Mutations in an antibody Fv directed at an archaeal DUF371 domain-containing protein

The starting design was an antibody Fv modelled against the strands and adjoining loops of an archaeal DUF371 domain-containing protein.

Target: MRVVEEIQAFGNPNIQATHRTTLAITKDEQLTKRGDCIVAVKASKGALNLTPRFKEIASRDDATITVIMKVNHKEEVLRGQGSSKLTFRHPNDLVIRKSNYVCNRTLCIHSNKGACDLSREFVVALQNPNQMIVITLIAEVNE

Starting design: VH: QVQLQQSGADLVRPGASVKLSCTASGFTVSDYEIHWVKQRPEQGLEWIGRILALFGIIKYAPKFQDKATLTADTSSNTAYLQLSSLTSEDTAVYYCGRWTPPISWGQGTTLTVSS VL: DIVMTQSQKLMSTSVGDRVSITCKASQIVDVFVAWYQQKPGQSPKPLIYLANRRHTGVPDRFTGSGSGTDFTLTINNVQSDDLADYFCLQDYKSPDTFGAGTKLELK

Co-folded model of the target and the binder:
């Protein structure tokens, strides 16, 4: 059983995508170079805005979370796990974590990638503030 | 860059077992579902199952549950399909594949089961 | 199991034409449909995923559409190189299932 969400977002000149263990998407417009986990800004959704059905499926310990980021003709795919501890309460942010840490921003845990694992060619495309980024979230449980 | 390289053609006797390999390049095999598909000329494409070694998830189609065993070896970056108790019905081309972008299929392995 | 039905087994066309290949799911599969091209002796090549997303390297003349149960692959400006079998696949619910295929031939 699968459910899909789509988020539209934009690039920013200060996107570095160098954080080793997290990757973040935010509704915020402003980004300094200190935000080294942020890979997309002006997102159409934060954690709070995901549908009830997506939150239900992703909040299972046996859920698999897939994140597909597309910019122009390039795609990056990240894999993580759901958790019964996920809350989806943050109004602006959505965070992918390699660790098992959960807060109101957390989309998934045990991710195979953090921000630094995106190819540098892909990150260059993310630095254009007029570049639209299409982000697809898929939550799946084995039923 | 994303590629799946399958083992070469195999000729085996009925009743034997065979282990087909699928080696990934350009990605870590355990991080993605690796699917296996059987193709016979008049039967079309049949999904055998998938393995996601990252989270220890294996799913089989009911038809193949007692026929197939899926494994993966992270050190060699290789997924495997083992077929047991071979019969002439197992003669086919077998594909491995990744269903997430970049989507990729191996080149196929022809298995012939003959006495 | 979800049955994927491609009602046309064989379609004849001419270079430059528009062809629409359909696929119908026996139950709702949302947008979890992919389209593949297969030429004789070759493995399937991806064309479309998530119903309407063109895979990298696929010409713009290939488009996918639909959601729920009814899906269409459209080939505009058919080229001689498009002679192949075309399959849909659903991966909404296990077991994943394929359509029986539509063979495209030139007149």
């Amino acid at each position: 059983m699968r459910v899909v969400e789509e988020i539209q977002a934009f690039g920013n000149p200060n996107i570095q995508a160098t954080h080793r263990t997290t990757l973040a998407i935010t509704k915020d417009e402003q980004l300094t170079k200190r935000g080294d986990c942020i890979v997309a800004v002006k997102a159409s959704k934060g954690a709070l805005n995901l549908t009830p059905r997506f939150k239900e499926i992703a909040s299972r310990d046996d859920a698999t979370i897939t994140v597909i980021m597309k910019v122009n003709h390039k795609e990056e795919v990240l894999r993580g796990q759901g958790s019964s501890k996920l809350t989806f309460r943050h109004p602006n942010d959505l965070v992918i974590r390699k660790s098992n840490y959960v807060c109101n921003r957390t989309l998934c845990i045990h991710s195979n990638k953090g921000a630094c694992d995106l190819s540098r060619e892909f990150v260059v495309a993310l630095q254009n503030p007029n570049q639209m980024i299409v982000i697809t979230l898929i939550a799946e449980v084995n039923e | 860059q994303v590629q799946l390289q399958q083992s070469g053609a195999d000729l085996v006797r009925p009743g034997a077992s065979v282990k087909l390999s699928c080696t990934a390049s350009g990605f870590t095999v355990s991080d993605y579902e690796i699917h296996w598909v059987k193709q016979r000329p008049e039967q079309g494409l049949e999904w055998i199952g998938r393995i996601l070694a990252l989270f220890g998830i294996i799913k089989y189609a009911p038809k193949f549950q007692d026929k197939a065993t899926l494994t993966a070896d992270t050190s060699s970056n290789t997924a495997y399909l083992q077929l047991s108790s071979l019969t002439s019905e197992d003669t086919a081309v077998y594909y491995c594949g990744r269903w997430t972008p970049p989507i990729s299929w191996g080149q196929g392995t022809t298995l012939t089961v003959s006495s | 199991d979800i049955v994927m039905t491609q009602s046309q087994k064989l379609m004849s066309t001419s270079v430059g034409d528009r062809v629409s290949i359909t696929c119908k799911a026996s139950q709702i599969v949302d947008v979890f449909v992919a389209w593949y091209q297969q030429k004789p002796g070759q493995s399937p090549k991806p064309l479309i995923y998530l119903a309407n997303r063109r895979h990298t390297g696929v010409p713009d003349r290939f488009t996918g559409s639909g959601s729920g149960t009814d899906f269409t692959l459209t080939i505009n400006n058919v080229q001689s190189d498009d002679l192949a079998d075309y399959f849909c696949l659903q991966d909404y619910k296990s077991p994943d299932t394929f359509g029986a295929g539509t063979k495209l031939e030139l007149k």

Numbering is sequential along each chain. Heavy-chain Y32, F55 and P101 lay against the target's strands, while heavy-chain E33 and R50 formed salt bridges with target R79 and E140, respectively. Light-chain F32 covered target R2, V4 and I138, flanked by salt bridges from light-chain D91 to target R2 and light-chain R53 to target E6. All structures and outcomes here were computed, and none was measured in an assay.

Design 1. Heavy-chain Y32M + light-chain F32Y changed two aromatics. The tyrosine had contacted target V77 and R79, hydrogen-bonding to the V77 backbone, and the phenylalanine had covered target R2, V4 and I138. Predicted target engagement was greatly reduced relative to the starting design. No reliable pose emerged, and neither mutation could be blamed individually.

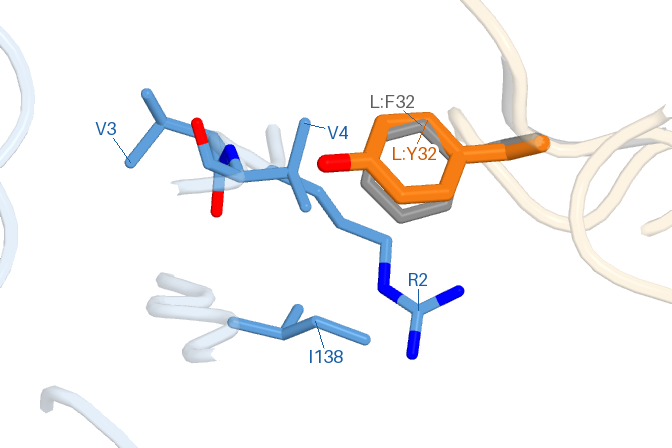
Light-chain F32Y overlaid on the earlier pose, with the old side chain gray, the new one orange, and target R2, V3, V4 and I138 blue. The close-ups each come from a single predicted structure, whose polar contacts are dashed; the description keeps to bonds found in a majority of the models.

Design 2. Heavy-chain T100V replaced a CDR-H3 threonine that grazed target V77. When it was introduced into the incumbent, still the starting design, predicted binding was essentially unchanged. Valine packed against V77, a sensible nonpolar pairing that apparently added little, and was not retained.

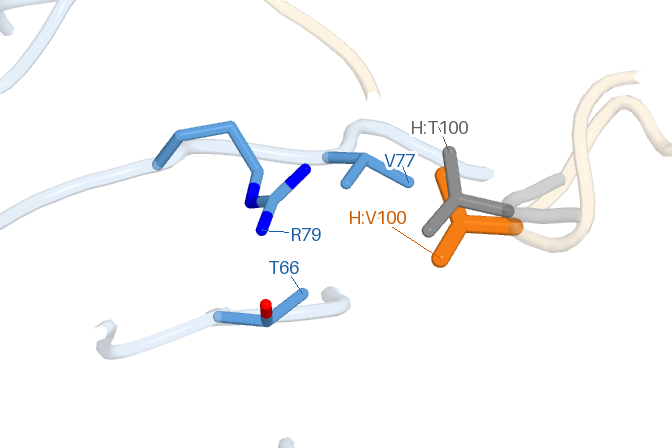
Heavy-chain T100V with target T66, V77 and R79.

Design 3. Heavy-chain L54K replaced a CDR-H2 leucine in slight contact with target R79 and N112. With this mutation, computed binding was up, and the design became the incumbent. Lysine hydrogen-bonded to the backbone of target H110, plausibly anchoring that loop in this pose. Heavy-chain Y32 traded packing on target V77 for a hydrogen bond to target N112, and heavy-chain I57 met target N142.

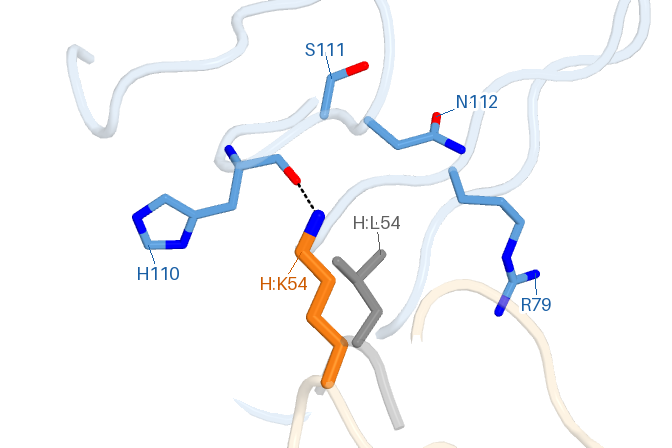
Heavy-chain L54K with target R79, H110, S111 and N112.

Design 4. Heavy-chain R50Y + L52V + I58V accompanied light-chain R53K. In CDR-H2, R50 had bonded to target E140 and N142, L52 had rested on target T64, and I58 had grazed N142. The light-chain arginine had bonded to target E6 and T136. This form was predicted to perform far worse than the incumbent and could not be placed confidently. Losing the E140 salt bridge was one possible cause.

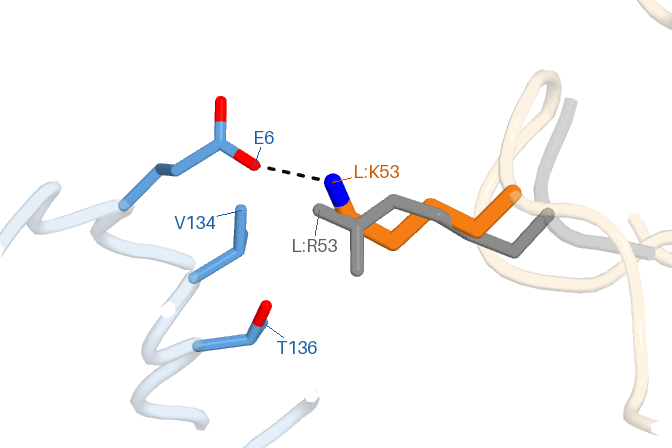
Light-chain R53K with target E6, V134 and T136.

Design 5. Heavy-chain K59L removed a CDR-H2 charge that only brushed target N142. Modelled engagement was sharply reduced relative to the incumbent. Leucine also brushed N142, but heavy-chain I57 no longer packed there. These small contact changes did not explain so large a loss.

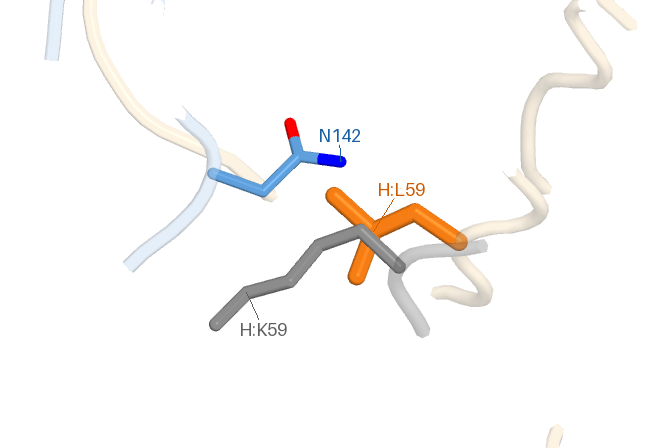
Heavy-chain K59L with target N142.

Design 6. Heavy-chain T100V + light-chain R53K replaced a threonine skimming target T66, V77 and R79 and a CDR-L2 arginine bonded to target E6 and T136. When the pair entered the incumbent, predicted binding improved, and both were kept. Valine settled against V77, while lysine preserved the E6 salt bridge without the T136 hydrogen bond. T100V had been neutral on an earlier background, so the gain may have reflected the lysine or the combination.

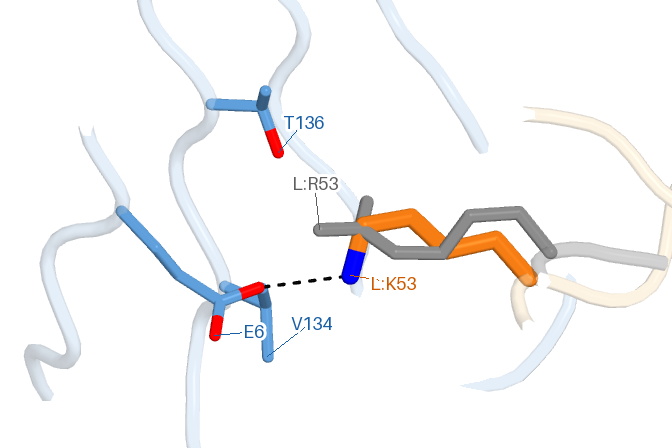
Light-chain R53K with target E6, V134 and T136.

Design 7. Heavy-chain K54L + light-chain K93R changed the lysine bonded to the target H110 backbone and a CDR-L3 lysine without stable contacts. Computed binding was far down against the incumbent. Neither new residue engaged the target steadily, and heavy-chain R50 approached the like-charged target R2. The lost bond and this repulsion may both have contributed.

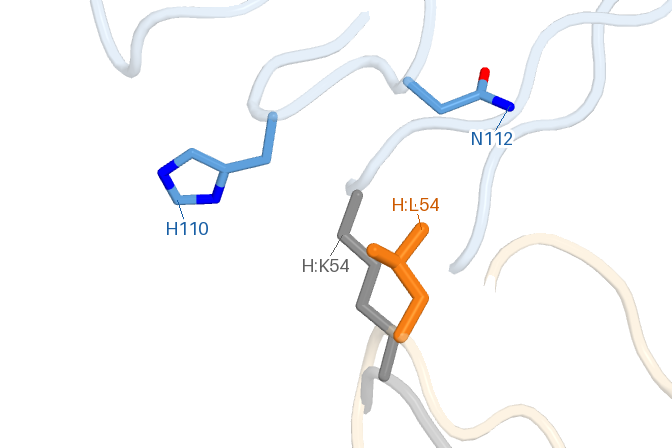
Heavy-chain K54L with target H110 and N112.

Design 8. Heavy-chain Y32F accompanied light-chain T56I + D91A + Y92L. Heavy-chain Y32 had bonded to target V77 and N112 and leaned on target R79. Light-chain T56 had bonded to target H73 and E75, and light-chain D91 had formed a salt bridge with target R2, which light-chain Y92 grazed. This form was predicted to perform on a par with the incumbent and was not kept. Phenylalanine still met R79, isoleucine packed against target H73 and K74, and alanine kept a backbone bond to R2. New packing may have offset the lost polar contacts.

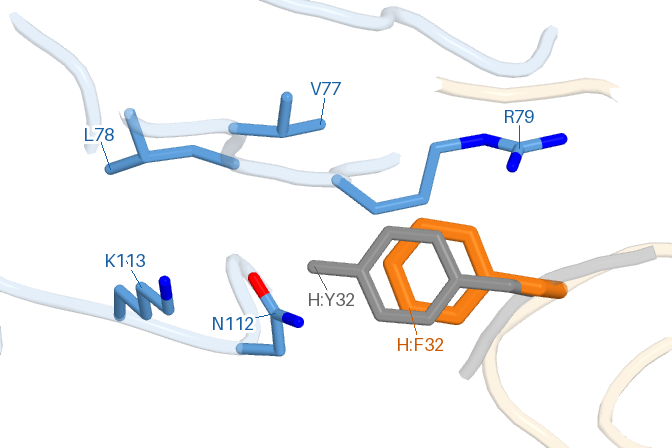
Heavy-chain Y32F with target V77, R79 and N112.

Design 9. Light-chain N52S + K93R altered CDR-L2 and CDR-L3 residues that lacked lasting target contacts. Predicted engagement was comparable to that of the incumbent, which stayed. Neither replacement gained a stable contact, probably explaining the indifference.

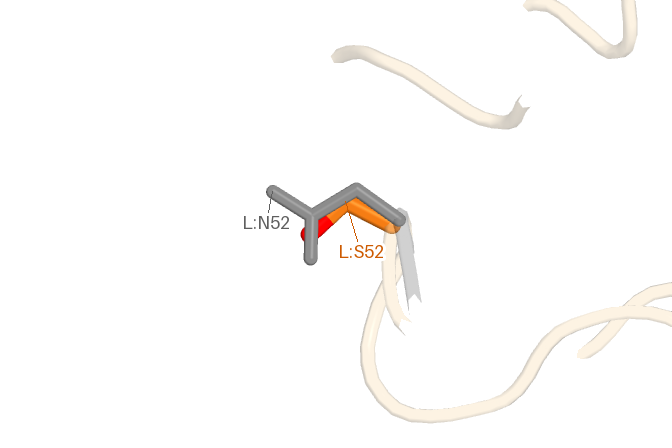
Light-chain N52S, with no target residue near enough to draw.

Design 10. Heavy-chain P101A joined light-chain N52S + K93R. Of the three, only the CDR-H3 proline had steady contacts, with target I68, E75 and V77. When these were introduced, predicted binding was severely weakened, leaving no dependable pose. Because the light-chain pair had been neutral in design 9, P101A was implicated. With CDR-H3 as it then stood, the proline's packing or rigidity apparently mattered.

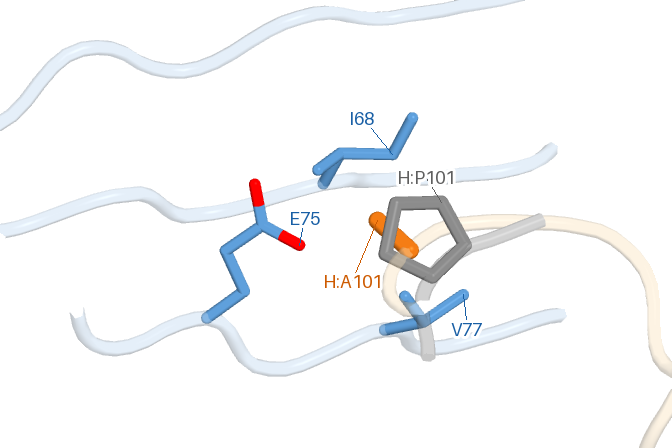
Heavy-chain P101A with target I68, E75 and V77.

Design 11. Light-chain F32V + Y49N + D91E changed the ring covering target R2, V4 and I138, a framework tyrosine bonded to target E75, and the aspartate paired with R2. Modelled binding was steeply down against the incumbent. The pose shifted: valine only grazed R2 and V4, asparagine found no steady partner, and glutamate kept the backbone bond but lost the salt bridge. Design 8 had tolerated losing that bridge, making the missing rings the likelier cause.

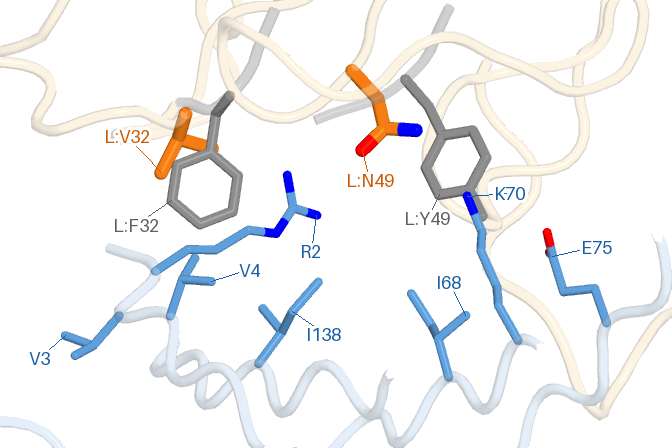
Light-chain F32V + Y49N with target R2, V4, K70, E75 and I138.

Design 12. Heavy-chain D31V accompanied light-chain Y49F + Y92W. The CDR-H1 aspartate had hydrogen-bonded to target N112 and light-chain Y49 to target E75, while light-chain Y92 skimmed target R2. This form was predicted to perform far worse than the incumbent, and its placement was uncertain. Removing two hydrogen-bonding groups or adding a bulky indole could have been responsible.

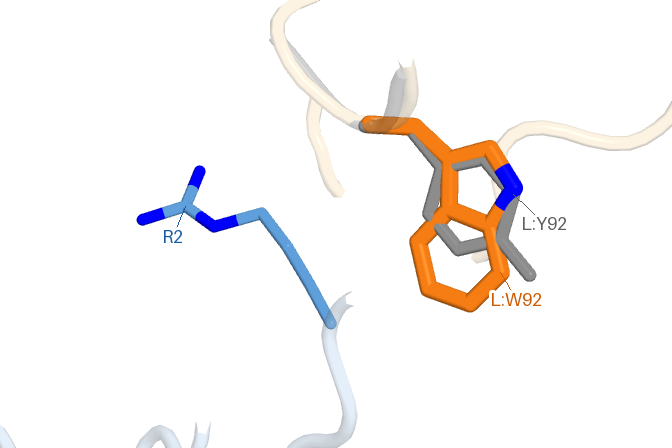
Light-chain Y92W overlaid on the earlier pose, with target R2.

Design 13. Heavy-chain K54L + light-chain N52S replaced the lysine bonded to target H110 and an asparagine with no steady partner. Predicted engagement was reduced relative to the incumbent. Leucine merely brushed target R79 and N112, serine stayed unengaged, and heavy-chain Y32 lost its N112 bond. A loosely packed leucine apparently could not make up for the lysine's hydrogen bond.

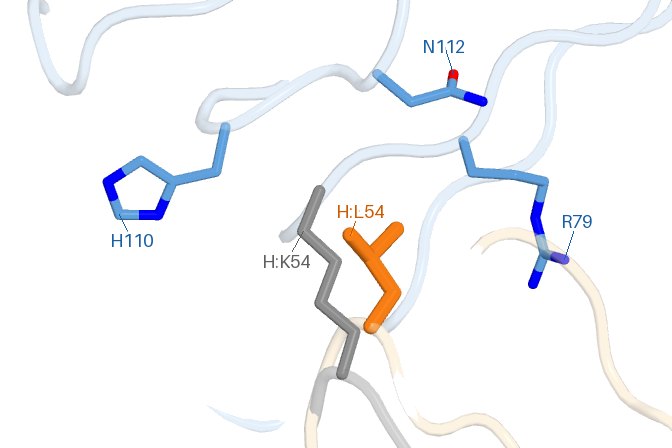
Heavy-chain K54L with target R79, H110 and N112.

Design 14. Heavy-chain K54L + P102V accompanied light-chain K93R + S94V. Only heavy-chain K54 had held a steady contact, to the target H110 backbone. When all four were introduced, predicted binding improved, giving a new incumbent. In a shifted pose, leucine packed against target R79 and N112, and arginine lay against target M1 and E143, bonding to the latter's backbone. Light-chain V94 grazed target E140, heavy-chain V102 made no stable contact, and heavy-chain Y32 lost its bond to target V77. Removing the proline may have let the Fv reseat, although no mutation was isolated.

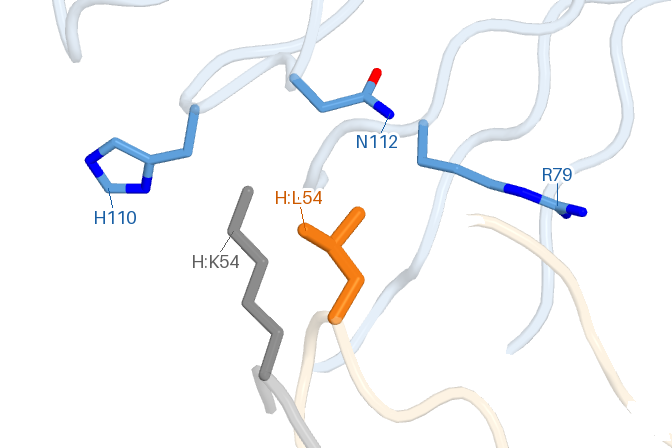
Heavy-chain K54L with target R79, H110 and N112.

Design 15. Heavy-chain D31W + P101A accompanied light-chain N52S. The aspartate's backbone had bonded to target R79, the proline had rested on target I68 and I138, and the asparagine was unengaged. Computed binding was up against the incumbent, and all three were carried forward. Tryptophan kept the backbone bond and covered target N112 and K113, alanine only grazed I68 and I138, and the heavy-chain W99 backbone bonded to R79. The indole's broad surface plausibly helped, and the shifted pose may have made the proline more dispensable than in design 10.

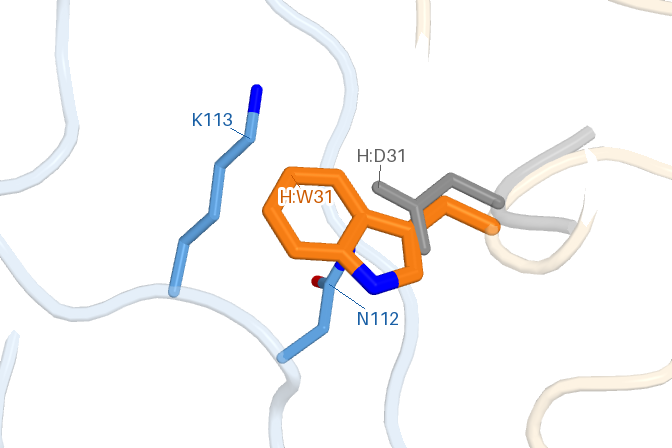
Heavy-chain D31W with target N112 and K113.

Design 16. Heavy-chain L54Y replaced the leucine lying against target R79 and N112. This form was predicted to perform on a par with the incumbent and was not adopted. Tyrosine packed against N112 alone, while R79 gained a salt bridge to heavy-chain E33 and lost its bond to heavy-chain W99, possibly an even exchange.

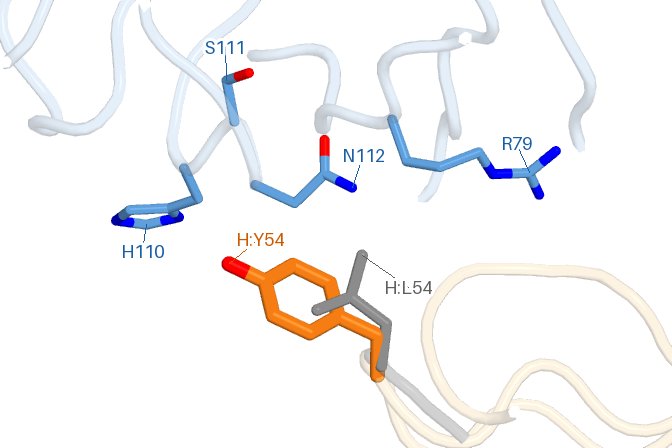
Heavy-chain L54Y with target R79, H110, S111 and N112.

Design 15 was the best overall, with predicted binding far better than at the start. It carried heavy-chain D31W + T100V + P101A + P102V and light-chain N52S + R53K + K93R + S94V.

Final design: VH: QVQLQQSGADLVRPGASVKLSCTASGFTVSWYEIHWVKQRPEQGLEWIGRILALFGIIKYAPKFQDKATLTADTSSNTAYLQLSSLTSEDTAVYYCGRWVAVISWGQGTTLTVSS VL: DIVMTQSQKLMSTSVGDRVSITCKASQIVDVFVAWYQQKPGQSPKPLIYLASKRHTGVPDRFTGSGSGTDFTLTINNVQSDDLADYFCLQDYRVPDTFGAGTKLELK

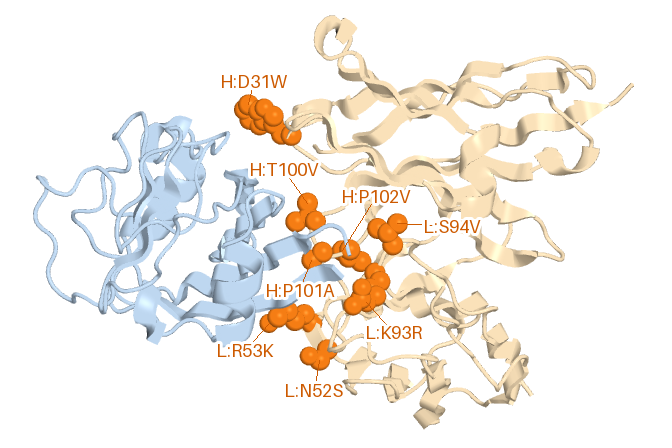
The final complex, with the target pale blue, the binder pale orange and side chains that differ from the start as orange spheres.

The predictions favored aromatic and aliphatic cover over the target's strands: light-chain F32 and heavy-chain W99 on target R2 and I138, heavy-chain V100 on target I68 and V77, and heavy-chain F55 on target R79 to Q81. The target loop around N112 suited a large aromatic at heavy-chain 31 and, depending on pose, a hydrogen-bonding lysine or a well-packed leucine or tyrosine at heavy-chain 54. Basic side chains completed the favored interface, with heavy-chain R50 and K59 at target E140 and N142, and light-chain K53 and R93 at target E6 and E143.

The predictions disfavored leucine at heavy-chain 59 and, before the pose shifted, alanine at heavy-chain 101. Combinations replacing heavy-chain R50, light-chain F32 or light-chain Y49 also fared badly in the models, although none of those three positions was changed alone.